Q: The target is the Immunity protein 40 domain-containing protein from Cyanophyceae.

Target sequence: MIAVLEQLIDKYHHLGIVKAGELLLRPADAISLADELEQMGMLILGVDLWYYIGQEIAEDPGSLDISQGTDVKNNAAIARDFIANKFPSRIAFVSLVWE

Starting nanobody, numbered sequentially along the chain: EVQLVESGGGLVQAGGSLRLSCAASGFPSGPANMYWYRQAPGKQRVVVASILRLLPPEYSNSVKGRFTISRDNAKNTVYLQMNSLKPEDTAVYYCARIIYRGPGPLVHWGQGTQVTVSS

Co-folded model of the target and the binder:
Amino acid sequence: MIAVLEQLIDKYHHLGIVKAGELLLRPADAISLADELEQMGMLILGVDLWYYIGQEIAEDPGSLDISQGTDVKNNAAIARDFIANKFPSRIAFVSLVWE
Amino acid sequence: EVQLVESGGGLVQAGGSLRLSCAASGFPSGPANMYWYRQAPGKQRVVVASILRLLPPEYSNSVKGRFTISRDNAKNTVYLQMNSLKPEDTAVYYCARIIYRGPGPLVHWGQGTQVTVSS
Repeated sequence: MIAVLEQLIDKYHHLGIVKAGELLLRPADAISLADELEQMGMLILGVDLWYYIGQEIAEDPGSLDISQGTDVKNNAAIARDFIANKFPSRIAFVSLVWE
Repeated sequence: EVQLVESGGGLVQAGGSLRLSCAASGFPSGPANMYWYRQAPGKQRVVVASILRLLPPEYSNSVKGRFTISRDNAKNTVYLQMNSLKPEDTAVYYCARIIYRGPGPLVHWGQGTQVTVSS
């Protein structure tokens, strides 16, 4: 289990960036990660949005919090739908939280 | 805010039993993967039992057959029933939740509860 998750995170690490211990991904890659997390039975707890201010990356307040949800499949569906929405053009990355 | 509060530790003679409780708040612990760790004096914290969302509970070899992890979703509480206790079970017991935001786990710990098993 842990080794499979590490390989999965390593795969996506090459597709995005790590900031403050969070894996920041482009929306399409984050949707793919959400699919794989669901298949592994991981519960997605939320989605954070990130944008550039000059050369710095900052977190946008427009996050998704589904940490009170309890169904792996339902939470993954909500997360994918949130990520698939059009974001303001300033949004460069998203990150997932799961358990 | 996520909080985990362990209770039920104490002093017990070898062969005795204790039941530990982990009261969870800030999340529904029933669908969560939850863990009991212990830390013996001078040793690293190690997992002894796991209660998993989609799999049967798991136990370390040293406690298998003697310890039982369970949960009561109405009370948002996880339990560790410890039977046939041995002096080597003496440790601080911690309840834990593990989440991920990227590389490496983030572990939420309780304060711990001391279990002392006398010979």

A: All structures and effects on binding here are computed predictions, with nothing measured.

Q: Binder Ile99, in CDR3, grazes target Leu45, Val97, Trp98 and Glu99. Does the Ile99 to Leu substitution tend to improve or spoil binding?

A: It tends to spoil predicted binding, so the starting design remains the incumbent. The mutant cannot be placed reliably on the target. Since the two side chains are equal in size, isoleucine's branching near the backbone may help shape the loop.

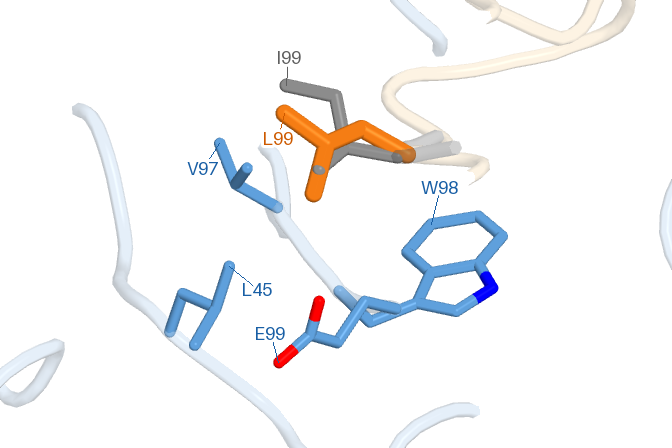
Ile99 to Leu, with the old side chain gray, the new one orange, and target Leu45, Val97, Trp98 and Glu99 blue. Only one of the repeated predictions is pictured each time, with dashes for its possible hydrogen bonds; only those that persist from model to model count as bonds in the text.

Q: Binder Phe27, in CDR1, brushes target Gln68, and Pro103, in CDR3, rests on target Val18. Is binding diminished with Phe27 to Leu and Pro103 to Trp?

A: Yes, predicted binding is diminished, and no dependable pose emerges. Tryptophan may be too bulky there, but either substitution could be responsible.

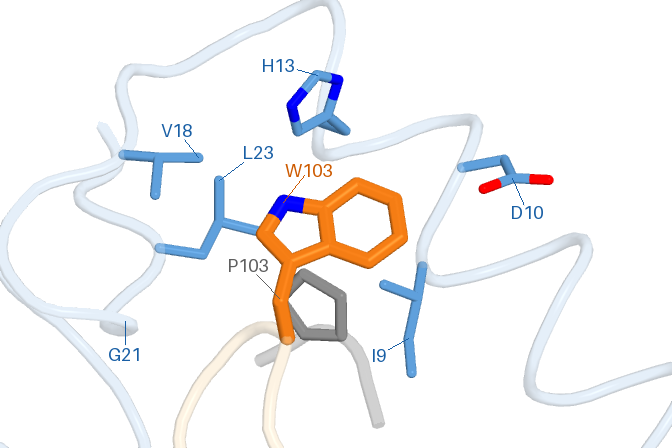
Pro103 to Trp, with target Ile9, His13, Val18 and Leu23.

Q: In CDR3, Tyr100 lies against target Leu5 and Trp98, pairing backbones with the latter, while Gly102 skims target Ile9, Gly21, Leu23 and Trp98. Would Tyr100 to Lys with Gly102 to Ile compromise the binder's hold?

A: Yes, the modelled hold is weaker and the placement uncertain. Losing an aromatic ring beside hydrophobic residues could hurt, as could losing glycine's flexibility.

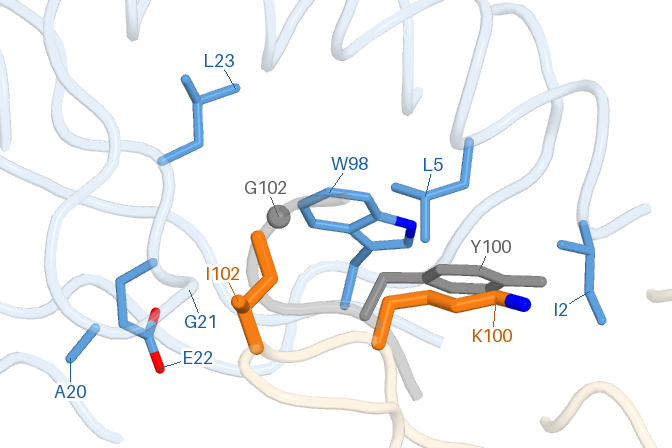
Tyr100 to Lys and Gly102 to Ile, with target Leu5, Gly21, Leu23 and Trp98.

Q: Comment on whether Pro103 to Leu alone, at the contact with target Val18, favours or disfavours binding.

A: It disfavours predicted binding, and the starting design stays. No trustworthy contacts are available to explain this, though proline's rigidity may help this version of the loop.

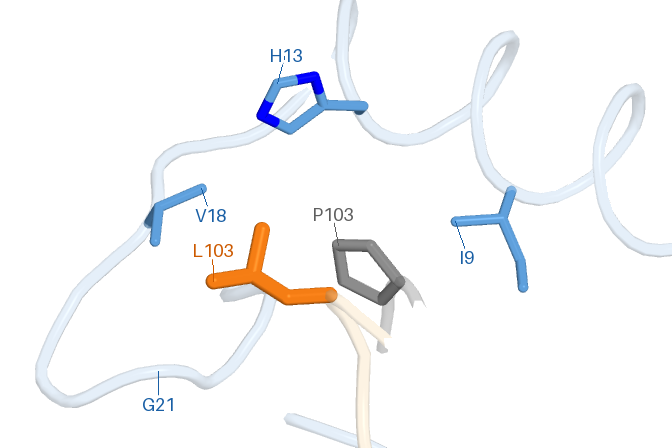
Pro103 to Leu, with target Ile9, His13, Val18 and Gly21.

Q: Binder Ser50, in CDR2, and Pro105, in CDR3, make no lasting target contact, while Tyr100 meets target Leu5 and Trp98. Do Ser50 to Tyr, Tyr100 to His and Pro105 to Glu together improve or spoil binding?

A: They greatly improve predicted binding, and this mutant becomes the incumbent. Tyr50 reaches target Ile2, His100 keeps the tyrosine's contacts, and Glu105 lies against target Met1 and hydrogen-bonds to its backbone.

Elsewhere, binder Leu52 and Ile99 settle against target Met42 and Leu45 respectively, and Gly104 pairs backbones with target Gly21, although Arg53 loses its hydrogen bond to target Gly41. Engaging the target's N-terminus plausibly helps, but no single substitution can take the credit.

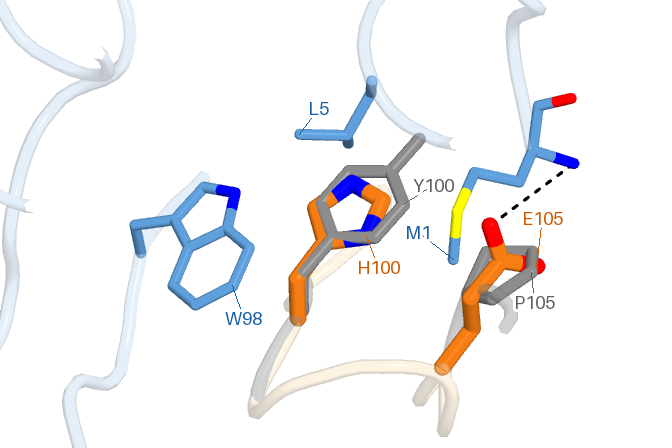
Tyr100 to His and Pro105 to Glu, with target Met1, Leu5 and Trp98.

Q: Binder Ile99 now meets target Leu45, Arg101 lies along target Glu22 and Val97 and pairs backbones with Leu23, and binder Gly102 makes only glancing contacts. Is binding diminished with Ile99 to Tyr, Arg101 to Asn and Gly102 to Phe?

A: Yes, sharply, in the prediction, with no settled pose. Two new rings may crowd the loop, while asparagine lacks arginine's reach and charge.

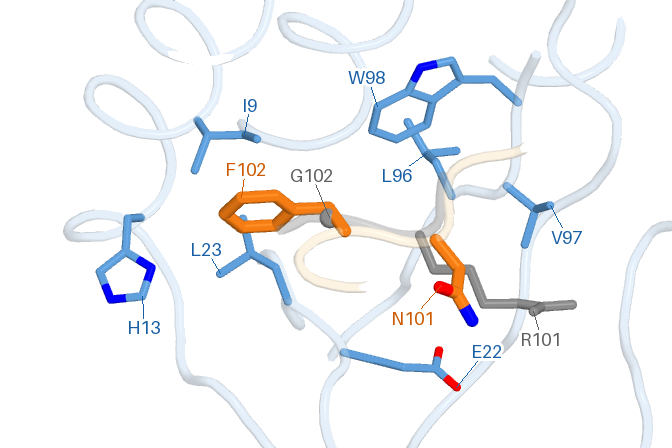
Arg101 to Asn and Gly102 to Phe, with target Ile9, Glu22, Leu23, Val97 and Trp98.

Q: In this incumbent, Pro103 touches both Ile9 and Val18 of the target. Would Pro103 to Leu compromise the hold here?

A: Unlikely; the predicted hold stays about the same, and the incumbent keeps proline. Leucine retains both contacts and adds packing and a backbone hydrogen bond with target Gly21. Binder Arg53 regains its bond to target Gly41, but Arg101 loses its bond to target Leu23. These changes may cancel, and the broader interface may cushion a substitution that hurts the starting design.

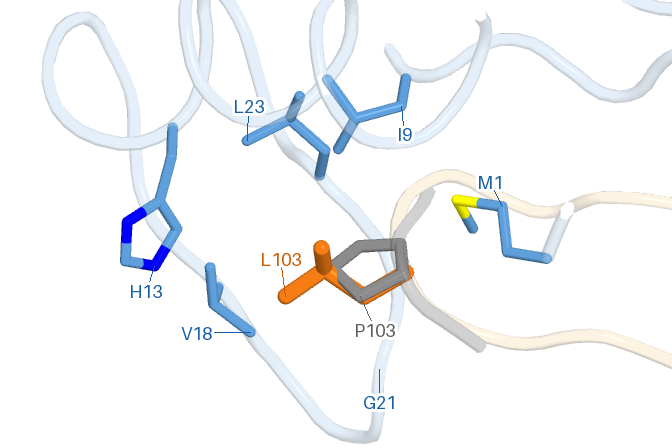
Pro103 to Leu, with target Ile9, Val18, Gly21 and Leu23.

Q: Binder Arg101 contacts target Glu22, Leu23 and Val97, Pro103 meets target Ile9 and Val18, and Glu105 holds target Met1. Comment on whether Arg101 to Tyr, Pro103 to Arg and Glu105 to Ser favour binding.

A: Together they strongly disfavour predicted binding, leaving the pose unresolved. Possible causes include putting a charge on a hydrophobic patch and shortening the side chain that reaches the target's N-terminus.

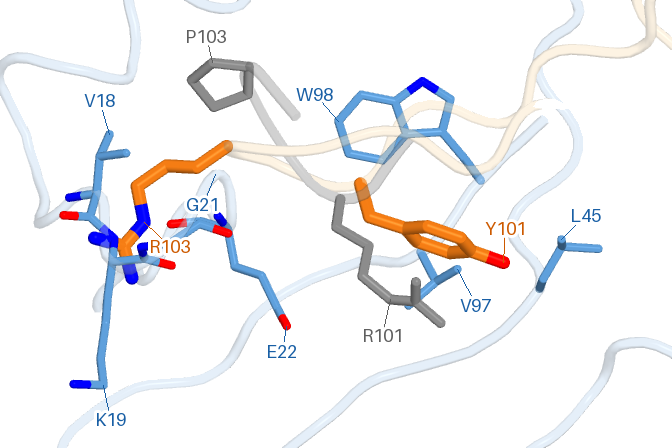
Arg101 to Tyr and Pro103 to Arg, laid onto the incumbent's pose, with target Val18, Glu22 and Val97.

Q: Binder Gly102 lightly contacts target Met1, Ile9, Gly21, Leu23 and Trp98. Does Gly102 to Asp tend to improve or spoil binding?

A: It is predicted to spoil it badly, and the mutant finds no convincing placement. A carboxylate probably suits these mostly nonpolar surroundings poorly, and any side chain may disturb the loop.

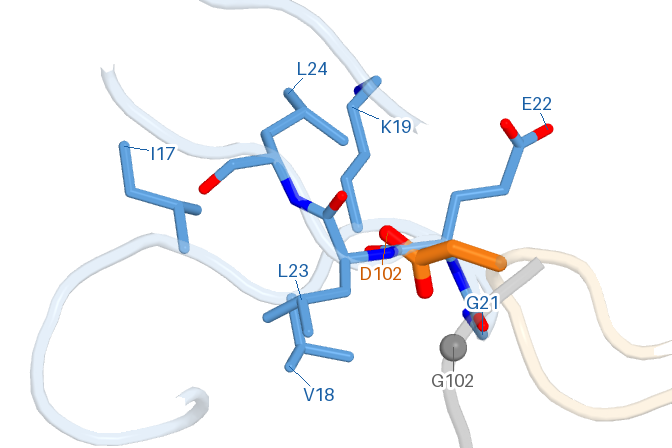
Gly102 to Asp, laid onto the incumbent's pose, with target Val18, Gly21, Glu22 and Leu23.

Q: Binder Leu52, in CDR2, leans on target Met42, and Gly102 skirts the patch around target Leu23. Is binding diminished with Leu52 to Phe and Gly102 to Trp?

A: Yes, computed binding is greatly diminished, without a reliable pose. Tryptophan in glycine's place is a plausible cause, though the phenylalanine may contribute.

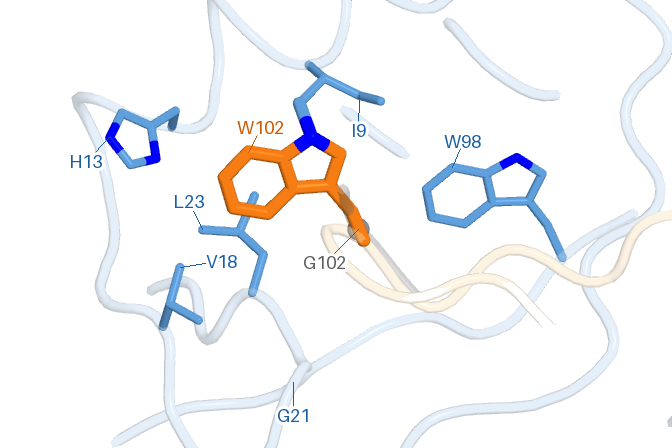
Gly102 to Trp, with target Ile9, Val18, Leu23 and Trp98.

Q: Binder Leu55, in CDR2, sits against target Met40. Would Leu55 to Val likely compromise the hold?

A: Unlikely; the hold is predicted to tighten, and Val55 joins the incumbent. Valine still meets target Met40, while binder Pro28 loses contact with target Thr70. The contacts do not explain the gain.

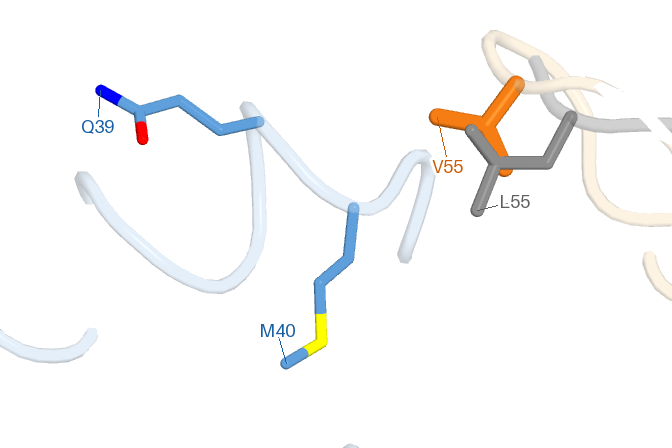
Leu55 to Val, with target Gln39 and Met40.

Q: Binder Ala32, in CDR1, has no consistent target contact, and Leu54, in CDR2, rests against target Gly41 and Val72. Comment on whether Ala32 to Pro with Leu54 to Asp favours or disfavours binding.

A: The pair favours predicted binding and is carried forward. Pro32 just brushes target Glu99, and Asp54 sits near target Asp71, normally an unfavourable pairing of charges. Binder Arg53 gains a hydrogen bond to the backbone of target Thr70, while Ile99 loses its packing with target Leu45. The new bond or a stiffer CDR1 may outweigh the repulsion, but the two substitutions' effects cannot be separated.

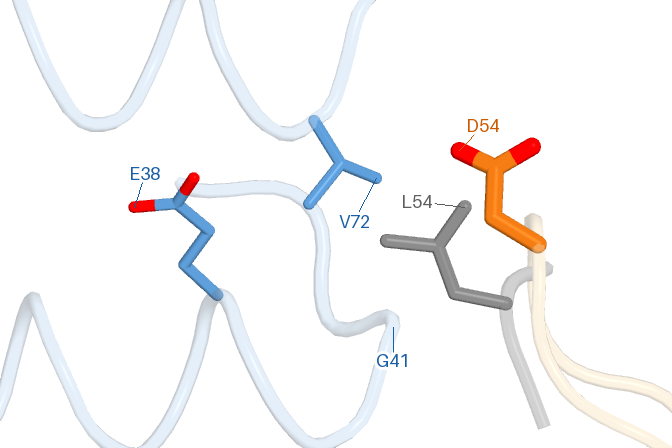
Leu54 to Asp, with target Glu38, Gly41 and Val72.

Q: Binder Asn33 hydrogen-bonds to the backbone at target Gly41 and Glu99, Arg53 engages target Leu43, Thr70 and Val72, and His100 meets target Leu5 and Trp98. Do Asn33 to Phe, Arg53 to Thr and His100 to Val improve or spoil binding?

A: They severely spoil predicted binding, and the placement becomes doubtful. Phenylalanine cannot make asparagine's side-chain hydrogen bonds, and the other two replacements have less reach, so several anchors may fail together.

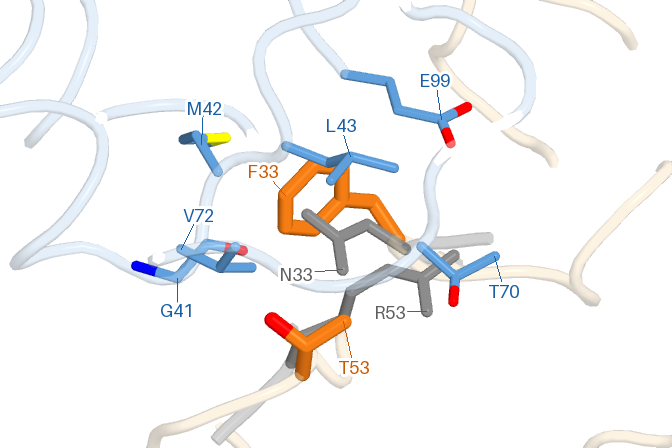
Asn33 to Phe and Arg53 to Thr, laid onto the incumbent's pose, with target Gly41, Leu43, Thr70, Val72 and Glu99.

Q: Binder Val55 touches target Met40, His100 covers target Leu5 and Trp98, and Gly104 pairs backbones with target Gly21. Is binding diminished with Val55 to Arg, His100 to Gly and Gly104 to Asp?

A: Yes, expected binding is far weaker, with no clear pose. Removing the ring probably sacrifices packing, and aspartate may distort the backbone at position 104, though the arginine could also matter.

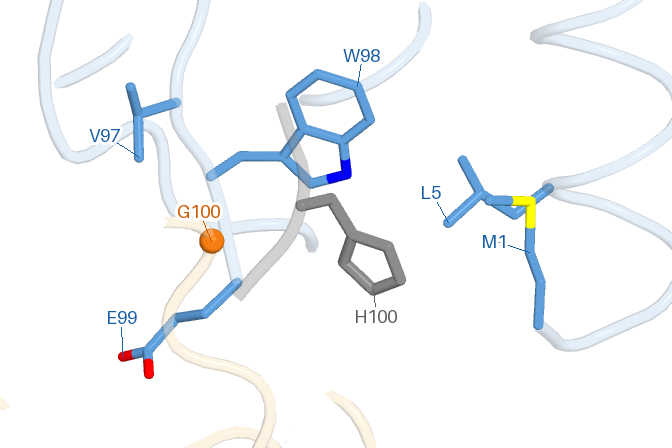
His100 to Gly, laid onto the incumbent's pose, with target Met1, Leu5 and Trp98.

Q: Binder Gly102 still only grazes target Met1, Ile9, Gly21, Leu23 and Trp98. Would Gly102 to Ile alone compromise the hold?

A: Yes, the modelled hold is much weaker. Isoleucine does nestle against target Ile9, Leu23 and Trp98 and pairs backbones with Leu23, while target Glu22 gains a salt bridge with binder Arg101 and contact with Pro103.

However, the backbone bonds from Arg101 to target Leu23 and from Gly104 to target Gly21 disappear, and Pro103 leaves target Ile9. Filling the space seems to shift the loop, at a cost the new contacts do not repay.

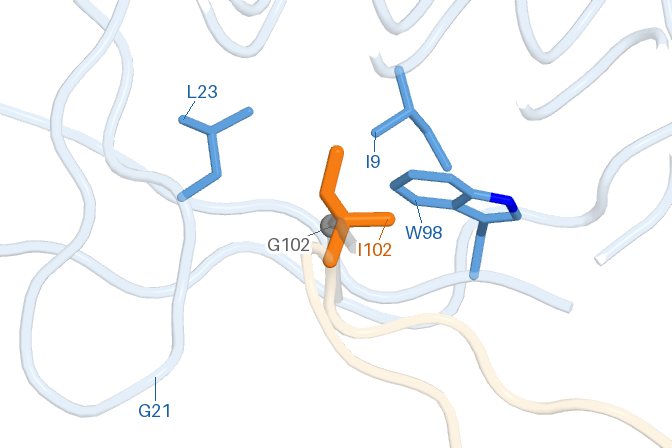
Gly102 to Ile, with target Ile9, Gly21, Leu23 and Trp98.

Q: Binder Arg53 contacts target Leu43, Thr70 and Val72, and His100 meets target Leu5 and Trp98. Binder Arg101 engages target Glu22, Leu23 and Val97 and forms a salt bridge with Asp48. Comment on whether Arg53 to Ile, His100 to Asp and Arg101 to Tyr favour binding.

A: They heavily disfavour predicted binding, and no credible pose remains. Removing two positive charges and adding a negative one probably suits this site's acidic residues poorly.

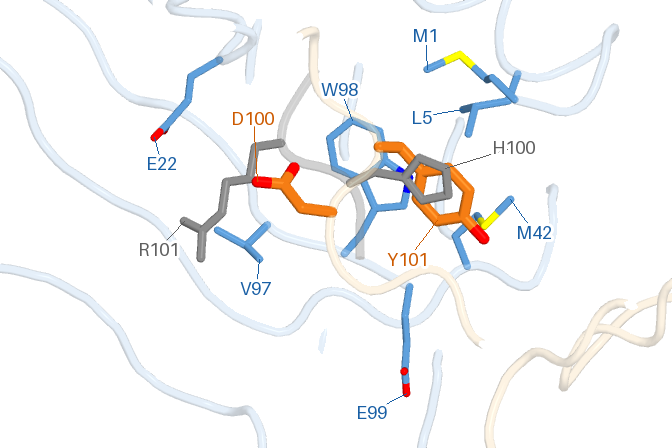
Arg101 to Tyr and His100 to Asp, laid onto the incumbent's pose, with target Leu5, Glu22, Val97, Trp98 and Glu99.

Q: Which design is best overall?

A: The incumbent carrying Ala32 to Pro, Ser50 to Tyr, Leu54 to Asp, Leu55 to Val, Tyr100 to His and Pro105 to Glu. It is predicted to bind far better than the start, with a confidently modelled interface.

Its sequence: EVQLVESGGGLVQAGGSLRLSCAASGFPSGPPNMYWYRQAPGKQRVVVAYILRDVPPEYSNSVKGRFTISRDNAKNTVYLQMNSLKPEDTAVYYCARIIHRGPGELVHWGQGTQVTVSS

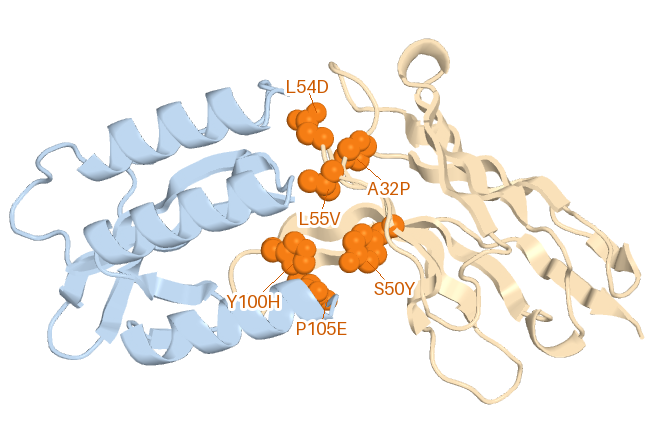
The final complex, with the target pale blue, the binder pale orange and side chains that differ from the start as orange spheres.

Q: What does this target want from a binder?

A: The predictions favour a CDR3 whose backbone bonds to target Trp98, Leu23 and Gly21 through positions 100, 101 and 104. The preferred loop has a ring at 100, glycines at 102 and 104, and proline at 103, where leucine is tolerated in only one of two backgrounds. Binder Arg97 and Arg101 complement target Glu99 and Asp48.

Around that loop, they favour Tyr50 and Glu105 at the target's N-terminus, Asn33 and Arg53 bonding to its backbone, and aliphatic Leu52 and Val55 against target Met42 and Met40. Of the retained substitutions, only Val55 is supported alone; the rest, including Pro32 and Asp54, are favoured as groups.

The clearest thing to avoid is a side chain at 102, even one that adds contacts. The predictions also disfavour leucine at 99 in the starting design, and combinations that remove the ring at 100 or the arginines at 53 and 101.